User: A tryptophan on a helix marks this site on the polymerase beta domain protein region protein from Candidatus Gottesmanbacteria, and the binder facing it is a nanobody.

The target, possibly one domain of the protein, is: MIPSIPLNVQAVVDQIITNYKPQRIILFGSHAEGHATPDSDYDLFMVKDTSGTITKRQYDVWKSITNWSIPFDFIVYTPEEVTQAKNEGSWFMNHIETKGKILYAN

The starting nanobody is: EVQLQESGGGLVQAGGSLRLSCAASGSISRIYSSGWYRQAPGKQREVVAVIFDDGRTFYVDSVKGRFTISRDNAKNTVYLQMNSLKPEDTAVYYCNVGLDPNSGNKEWGKGTLVTVSS

This is the structural model for those sequences.
């Protein structure tokens, strides 16, 4: 039996939806694949039509969340970057598409 | 391969200060982010502070105003200055570094124990 994401993790996801407003949120990494340990981060991939460097986008997601301590990793691509990564055969985009779990899509 | 070595942990009385260091070595082309995390016995690991390659910082609310993250790029070292320590800050402190912002690849240290006595 694969457990659903914890309520406190869902609460963070809900804040990101409300405050950051991405088009899509996909859980990936060890928690999506069922290999997570107590030390594992929650890895979230997001799609948003935004600008700036990838690290600036990560900072923006961090700022959108309050009252949390759970370790997250955030990766944000634009829709154009997703299309380009798919066209180029990106291993990372393939991993997201084959192993990821969709948490939100608008 | 990248290796991280934390140092600076120890026993300190409440109200005291400690400075943690995390030195990165090995085949490092670029570090995009660095973070400090902590885990108390029987608790889930939690974020403490993050510094990004452009110098922006993030802190969890419980440490704002008391802890400062900084880095020295010449030494590939990230620091956590911890002031006004409380018993609730007792934990094993871990650093990490982000090595690939496009896939979230990270390397973690082995941790350093901080004990704050009342």
């Amino acid at each position: 039996m694969i457990p659903s994401i914890p309520l406190n993790v869902q609460a963070v996801v809900d804040q990101i939806i409300t405050n950051y407003k991405p088009q899509r949120i996909i859980l990936f990494g060890s928690h999506a694949e069922g290999h997570a340990t107590p030390d594992s981060d929650y890895d979230l991939f997001m799609v948003k039509d935004t600008s700036g460097t990838i690290t600036k986008r990560q900072y923006d997601v961090w700022k959108s969340i309050t009252n949390w301590s759970i370790p997250f990793d955030f990766i944000v691509y634009t829709p154009e970057e997703v299309t380009q990564a798919k066209n180029e055969g990106s291993w990372f985009m393939n991993h997201i598409e084959t192993k990821g779990k969709i948490l939100y899509a608008n | 391969e990248v290796q991280l070595q934390e140092s600076g942990g120890g026993l300190v009385q409440a109200g005291g200060s400690l400075r943690l260091s995390c030195a990165a070595s090995g085949s490092i082309s670029r570090i995009y982010s660095s973070g400090w995390y902590r885990q108390a016995p029987g608790k889930q690991r939690e974020v403490v502070a993050v510094i990004f390659d452009d110098g922006r910082t993030f802190y969890v609310d419980s440490v704002k105003g008391r802890f400062t993250i900084s880095r020295d790029n010449a030494k590939n070292t990230v620091y956590l200055q911890m002031n006004s320590l409380k018993p609730e800050d007792t934990a094993v402190y871990y650093c990490n570094v982000g090595l690939d912002p496009n896939s979230g690849n990270k390397e973690w240290g082995k941790g350093t124990l901080v004990t704050v006595s009342s």

How do they meet?

Model: Every structure and effect on binding here is computed by prediction rather than measured. Numbering is sequential along each chain, without an antibody scheme.

That tryptophan is target Trp62, covered by the binder's framework Val47 and CDR2 residues Val50 and Phe58. Along the same helix, binder Phe52 rests against Gln58 and Tyr59, while binder Tyr32 and Asp53 meet Thr55. CDR3 reaches target Ile54, Asp73, Tyr77 and Phe92, and the framework touches target loops at Asp39, Ser69 and Pro71. Each trial makes replacements in the incumbent, the best binder so far, and is compared with it.

User: What does Ser103 to Phe do in CDR3?

Model: It is computed to be about neutral, so the incumbent stays. Serine touches target Phe92, and the ring also reaches target Phe28 and Trp91. Meanwhile, binder Pro101 leaves target Ile54 and binder Arg45 leaves target Pro71, which may offset the added packing.

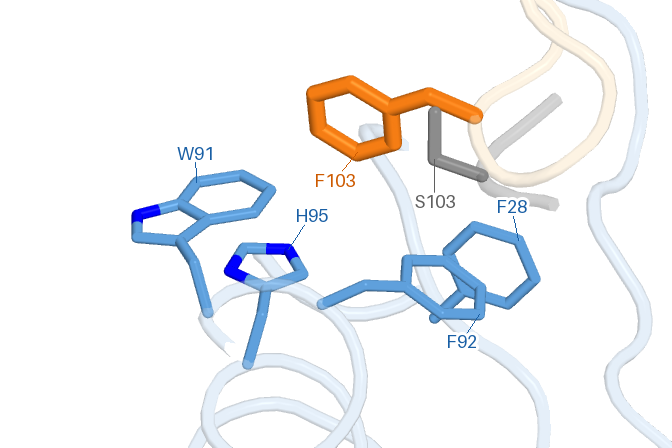
Ser103 to Phe, with the old side chain gray, the new one orange, and target Phe28, Trp91, Phe92 and His95 blue. These views use one predicted model apiece and draw its polar contacts as dashes; the text goes by what most predictions agree on, which may be fewer bonds.

User: And Asp53 to His with Thr57 to Val, in CDR2?

Model: The pair is computed to be strongly unfavorable. In the incumbent, Asp53 hydrogen-bonds to target Thr55, while Thr57 only grazes target Tyr59. The variant cannot be placed reliably. Losing a carboxylate suited to the threonine's hydroxyl is a plausible cause, but the replacements are not separated.

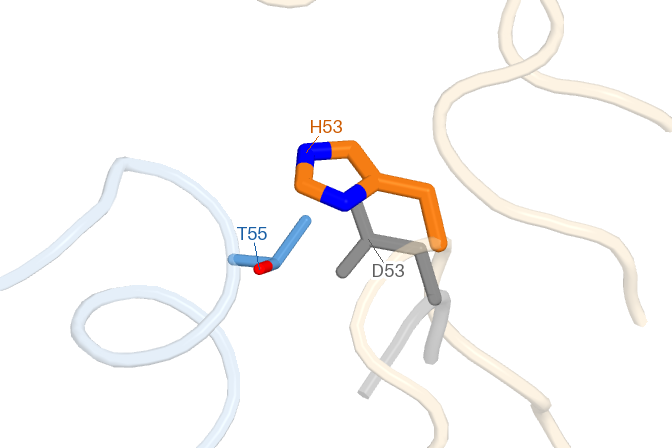
Asp53 to His, beside target Thr55.

User: What about Arg56 to Gln with Phe58 to Arg, in the same loop?

Model: This trial is also computed to be strongly unfavorable. Binder Arg56 lies against target Lys56 and Tyr59, and binder Phe58 against target Trp62 and Trp68; the variant has no dependable arrangement. Removing the like charge near the lysine could help in principle, but lost packing, especially against the tryptophans, may outweigh that.

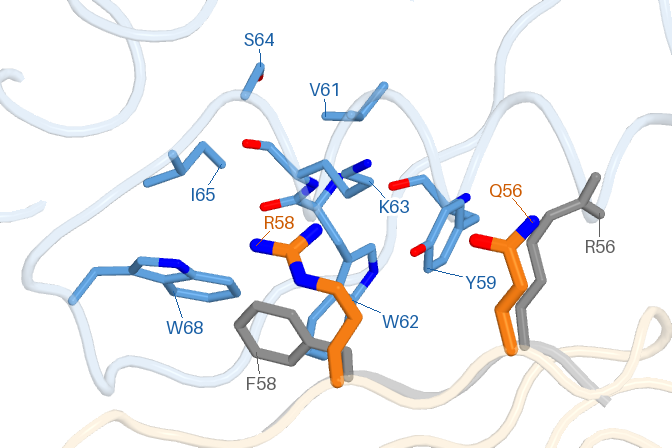
Arg56 to Gln and Phe58 to Arg, overlaid on the incumbent's pose near target Tyr59, Trp62 and Trp68.

User: How does Phe52 to Trp with Ser103 to Leu fare?

Model: The computed effect is roughly neutral, and neither is kept. Binder Trp52 retains target Gln58 and Tyr59, adds Thr55 and Trp62, and hydrogen-bonds to the glutamine. Binder Leu103 reaches target Trp91 as well as Phe92. The contacts do not explain why this broader coverage brings no gain.

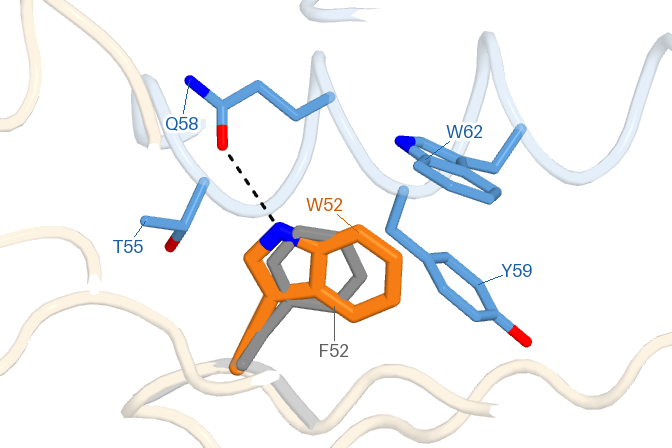
Phe52 to Trp, among target Thr55, Gln58, Tyr59 and Trp62.

User: And Phe58 to Tyr with Ser103 to Asp?

Model: Together they are computed to be highly unfavorable. The original side chains meet aromatic surfaces, Phe58 at target Trp62 and Trp68, and Ser103 at target Phe92. No trustworthy complex emerges for the variant. A hydroxyl or a charge could be costly to bury there, and either might be responsible.

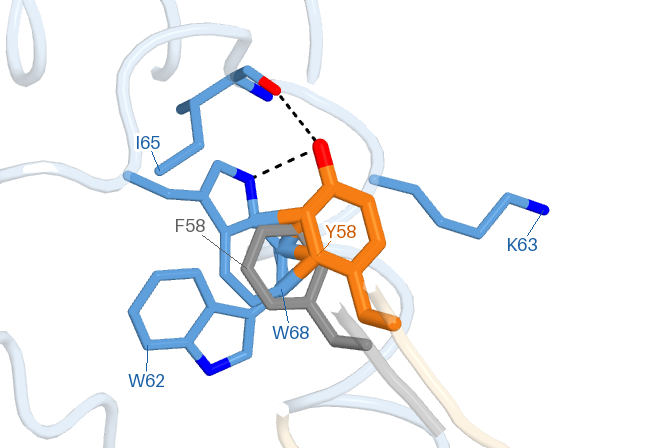
Phe58 to Tyr, near target Trp62, Lys63, Ile65 and Trp68.

User: What happens with Asn102 to Tyr in CDR3?

Model: It is computed to be strongly favorable and becomes the incumbent. Asparagine offers a backbone hydrogen bond to target Tyr77. Tyrosine keeps that bond and lays its ring against target Ile54 and Tyr77, while binder Pro101 gains contact with target Thr55. Covering this largely nonpolar patch probably supplies the gain.

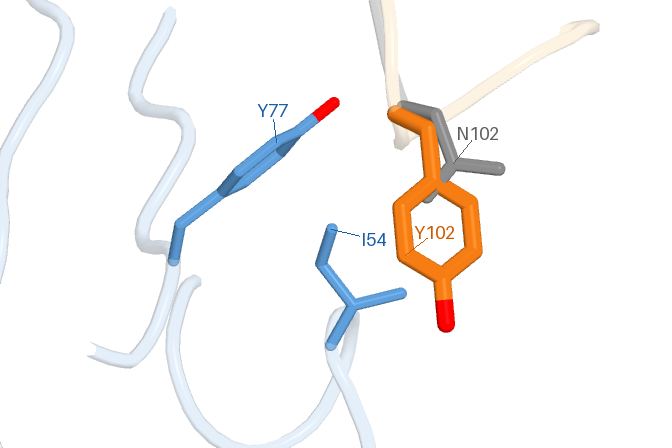
Asn102 to Tyr, beside target Ile54 and Tyr77.

User: With Tyr102 in place, what of Tyr32 to Leu and Lys106 to Ala?

Model: That combination is computed to be very unfavorable. Tyr32, in CDR1, rests on target Thr55, and Lys106, in CDR3, forms a salt bridge with target Asp73. The variant's placement is uncertain. Alanine cannot pair with the acid, and leucine lacks the broad ring, so both losses may matter.

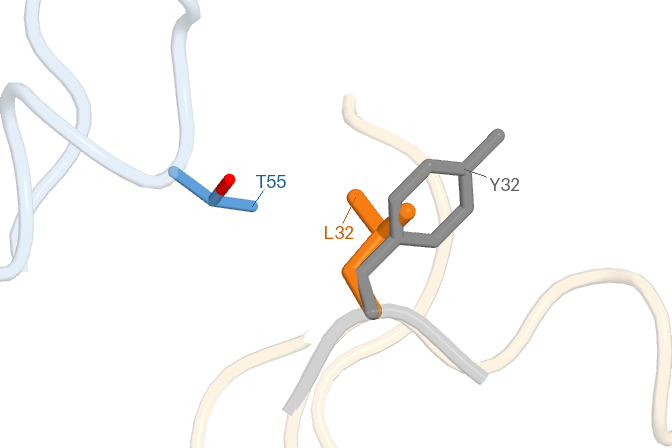
Tyr32 to Leu, overlaid on the incumbent's pose beside target Thr55.

User: How about Pro101 to Asn?

Model: By a wide margin, it is computed to be unfavorable. The proline touches target Ile54 and Thr55, whereas asparagine keeps only Ile54. Proline also restricts the backbone, so it may hold CDR3 in a shape that fits this helix.

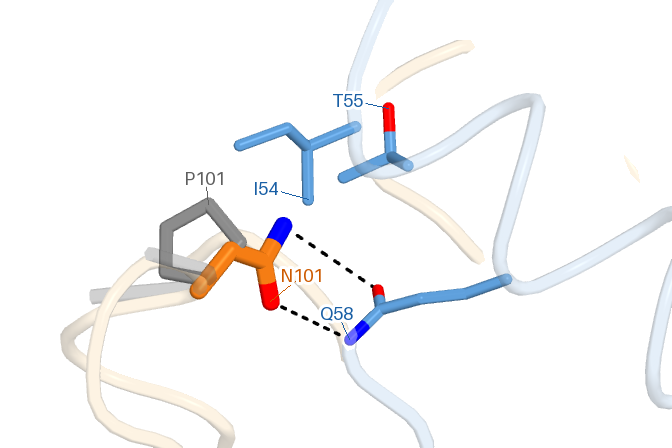
Pro101 to Asn, near target Ile54, Thr55 and Gln58.

User: And Tyr102 to Phe?

Model: This replacement is computed to be strongly unfavorable. In principle, phenylalanine could preserve both the packing against target Ile54 and Tyr77 and the backbone hydrogen bond, yet the variant finds no reliable position. The hydroxyl appears to matter, though the contacts do not show why.

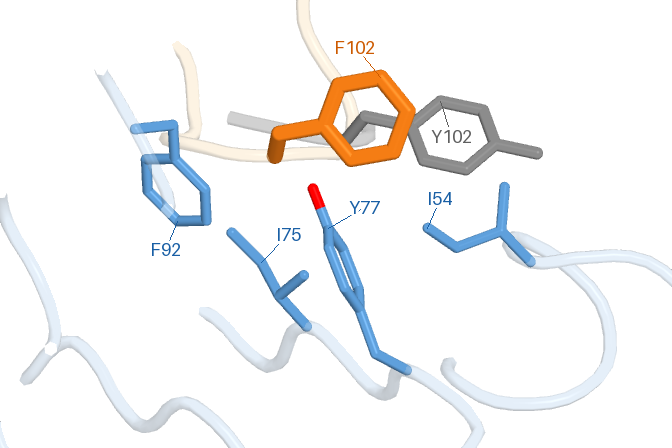
Tyr102 to Phe, overlaid on the incumbent's pose with target Ile54, Ile75, Tyr77 and Phe92.

User: What comes of Tyr32 to Pro with Thr57 to Tyr?

Model: The trial is computed to be unfavorable. Pro32 only brushes target Thr55, where tyrosine sits firmly, and binder Asp53 and Pro101 also stop packing against that threonine. Binder Tyr57, like the residue it replaces, hardly reaches target Tyr59. A looser fit around the threonine is a likely explanation.

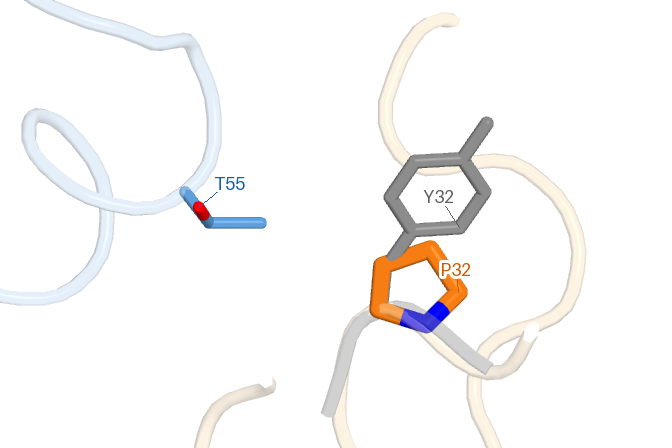
Tyr32 to Pro, beside target Thr55.

User: What does Pro101 to Gln do?

Model: It too is computed to be unfavorable, though less so than asparagine. Glutamine likewise keeps target Ile54 and loses Thr55. That both amides fall short suggests the compact, rigid proline suits this position.

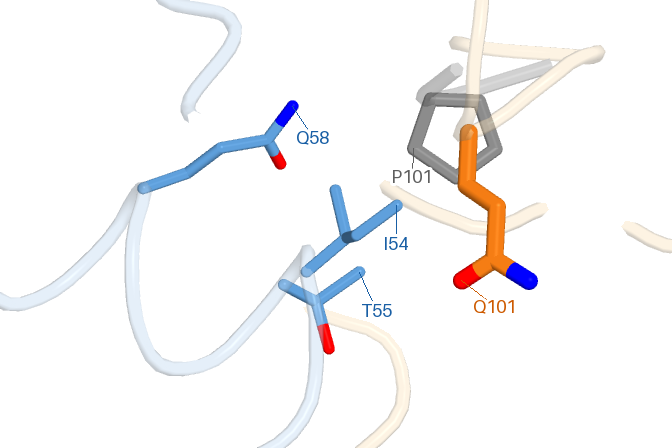
Pro101 to Gln, near target Ile54, Thr55 and Gln58.

User: And Tyr32 to Gln with Val50 to Trp?

Model: These are computed to be strongly unfavorable. Gln32 loses the tyrosine's contact with target Thr55, while Trp50 meets target Trp62 as valine does. Binder Phe52 and Asp54 gain contact with the threonine, but the framework loses packing and a backbone hydrogen bond at target Ser69. The bulky indole may shift the binder, although its effect cannot be separated from the missing tyrosine.

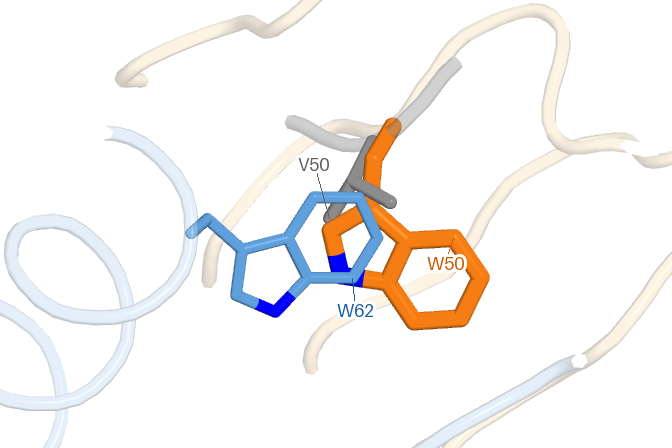
Val50 to Trp, beside target Trp62.

User: How do Asp53 to Gln and Gly104 to Leu compare?

Model: They are computed to be about neutral, leaving the incumbent in place. Gln53 gives up the hydrogen bond to target Thr55, while Leu104 reaches target Phe28 and Trp91, where glycine only skims Ile75. The framework gains a hydrogen bond to target Asn8 and a salt bridge to Asp39, but loses its bond to Ser69. Gains and losses may cancel.

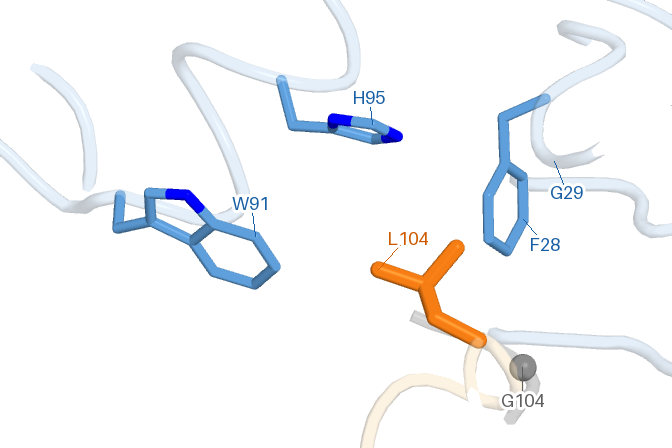
Gly104 to Leu, with the old binder overlaid on the new pose near target Phe28, Gly29, Trp91 and His95.

User: What about Lys106 to Leu?

Model: On its own, this is computed to be highly unfavorable. Lysine both lies against target Asp73 and pairs with its charge; with leucine, no convincing complex is predicted. A hydrocarbon chain seems insufficient here, which points to the salt bridge.

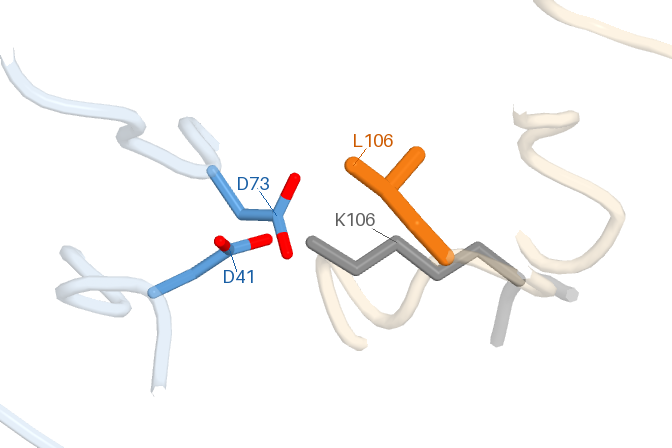
Lys106 to Leu, overlaid on the incumbent's pose near target Asp41 and Asp73.

User: And Gly98 to Leu with Ser103 to Thr?

Model: The pair is computed to be favorable, and both join Tyr102 in the incumbent. Leu98 lightly touches target Gln58, where glycine makes no consistent contact, and Thr103 keeps serine's contact with target Phe92. Binder Arg45 gains a salt bridge to target Asp41, while the framework leaves target Pro71 and binder Pro101 leaves target Thr55. The new charge pair or a stiffer CDR3 may help, but neither replacement can be credited alone.

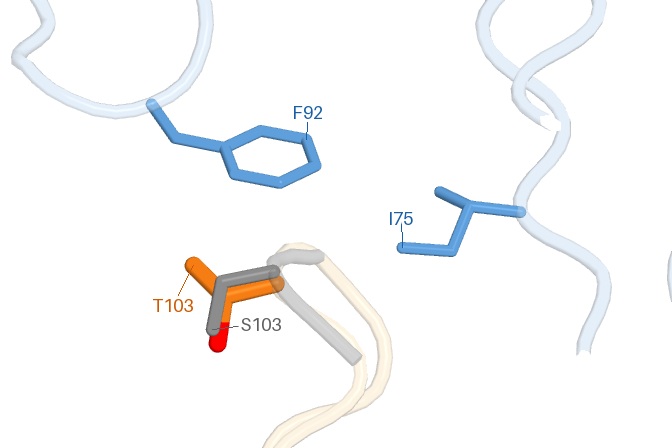
Ser103 to Thr, near target Ile75 and Phe92.

User: What follows from Arg56 to Gly with Lys106 to Phe?

Model: The result is computed to be strongly unfavorable. Glycine removes the like charge near target Lys56, but also most of the arginine's contact with target Tyr59. Phe106 touches target Asp73 without the salt bridge. That fits the earlier losses at binder position 106, though glycine may contribute too.

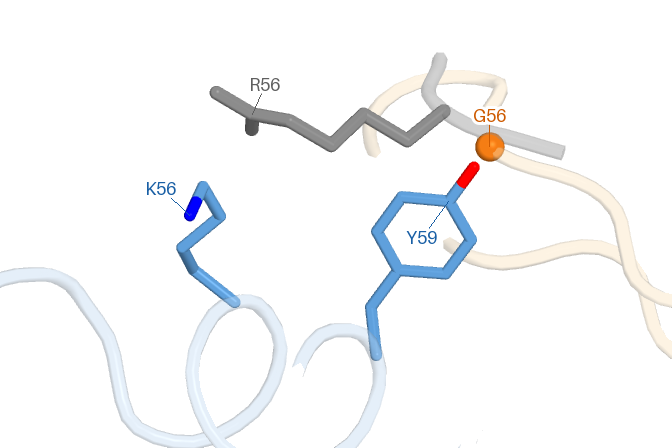
Arg56 to Gly, beside target Lys56 and Tyr59.

User: And Tyr32 to Arg with Asp53 to Ser?

Model: This pairing is computed to be very unfavorable. Both original residues lie against target Thr55, with Asp53 hydrogen-bonding to it, and the variant's position is unresolved. Changing the ring and the acid together probably disrupts the fit around that threonine.

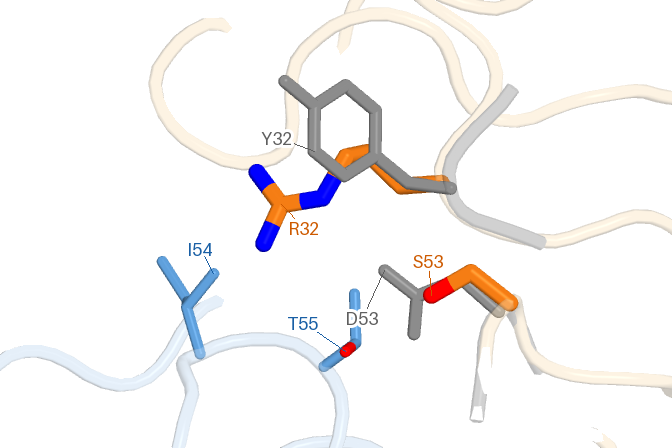
Tyr32 to Arg and Asp53 to Ser, overlaid on the incumbent's pose near target Ile54 and Thr55.

User: Which design ranks highest overall?

Model: The one carrying Gly98 to Leu, Asn102 to Tyr and Ser103 to Thr. It is computed to be far more favorable than the start, with a confidently predicted interface.

Its sequence is: EVQLQESGGGLVQAGGSLRLSCAASGSISRIYSSGWYRQAPGKQREVVAVIFDDGRTFYVDSVKGRFTISRDNAKNTVYLQMNSLKPEDTAVYYCNVLLDPYTGNKEWGKGTLVTVSS

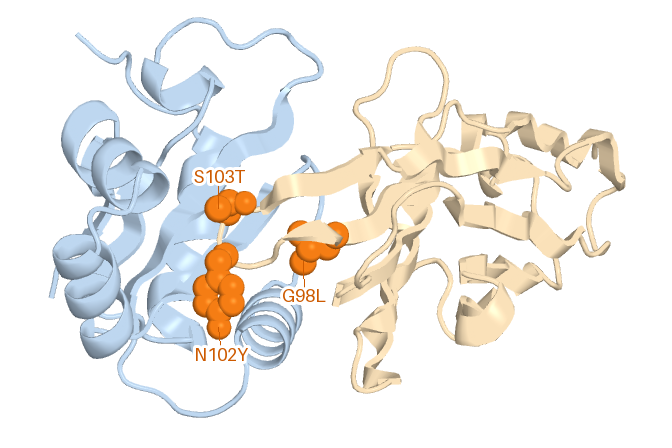
The whole final complex, with the target pale blue, the binder pale orange and the side chains that differ from the start as orange spheres.

User: What does this target want from a binder?

Model: The clearest predicted preferences lie in CDR3: Tyr102 against target Ile54 and Tyr77, rigid Pro101 beside target Ile54, and positively charged Lys106 opposite target Asp73. Binder Leu98 and Thr103 are favored as a pair.

Less directly, since those replacements come in combinations, the predictions favor keeping binder Tyr32 and Asp53 around target Thr55, Arg56 against target Tyr59, and compact Val50 and aromatic Phe58 against target Trp62.

They argue against amides at binder position 101, phenylalanine at 102, nonpolar residues at 106 and, more tentatively, added polarity at 58. Larger side chains reaching target Trp91 bring no net predicted gain in these trials, so extra contact alone is a poor guide.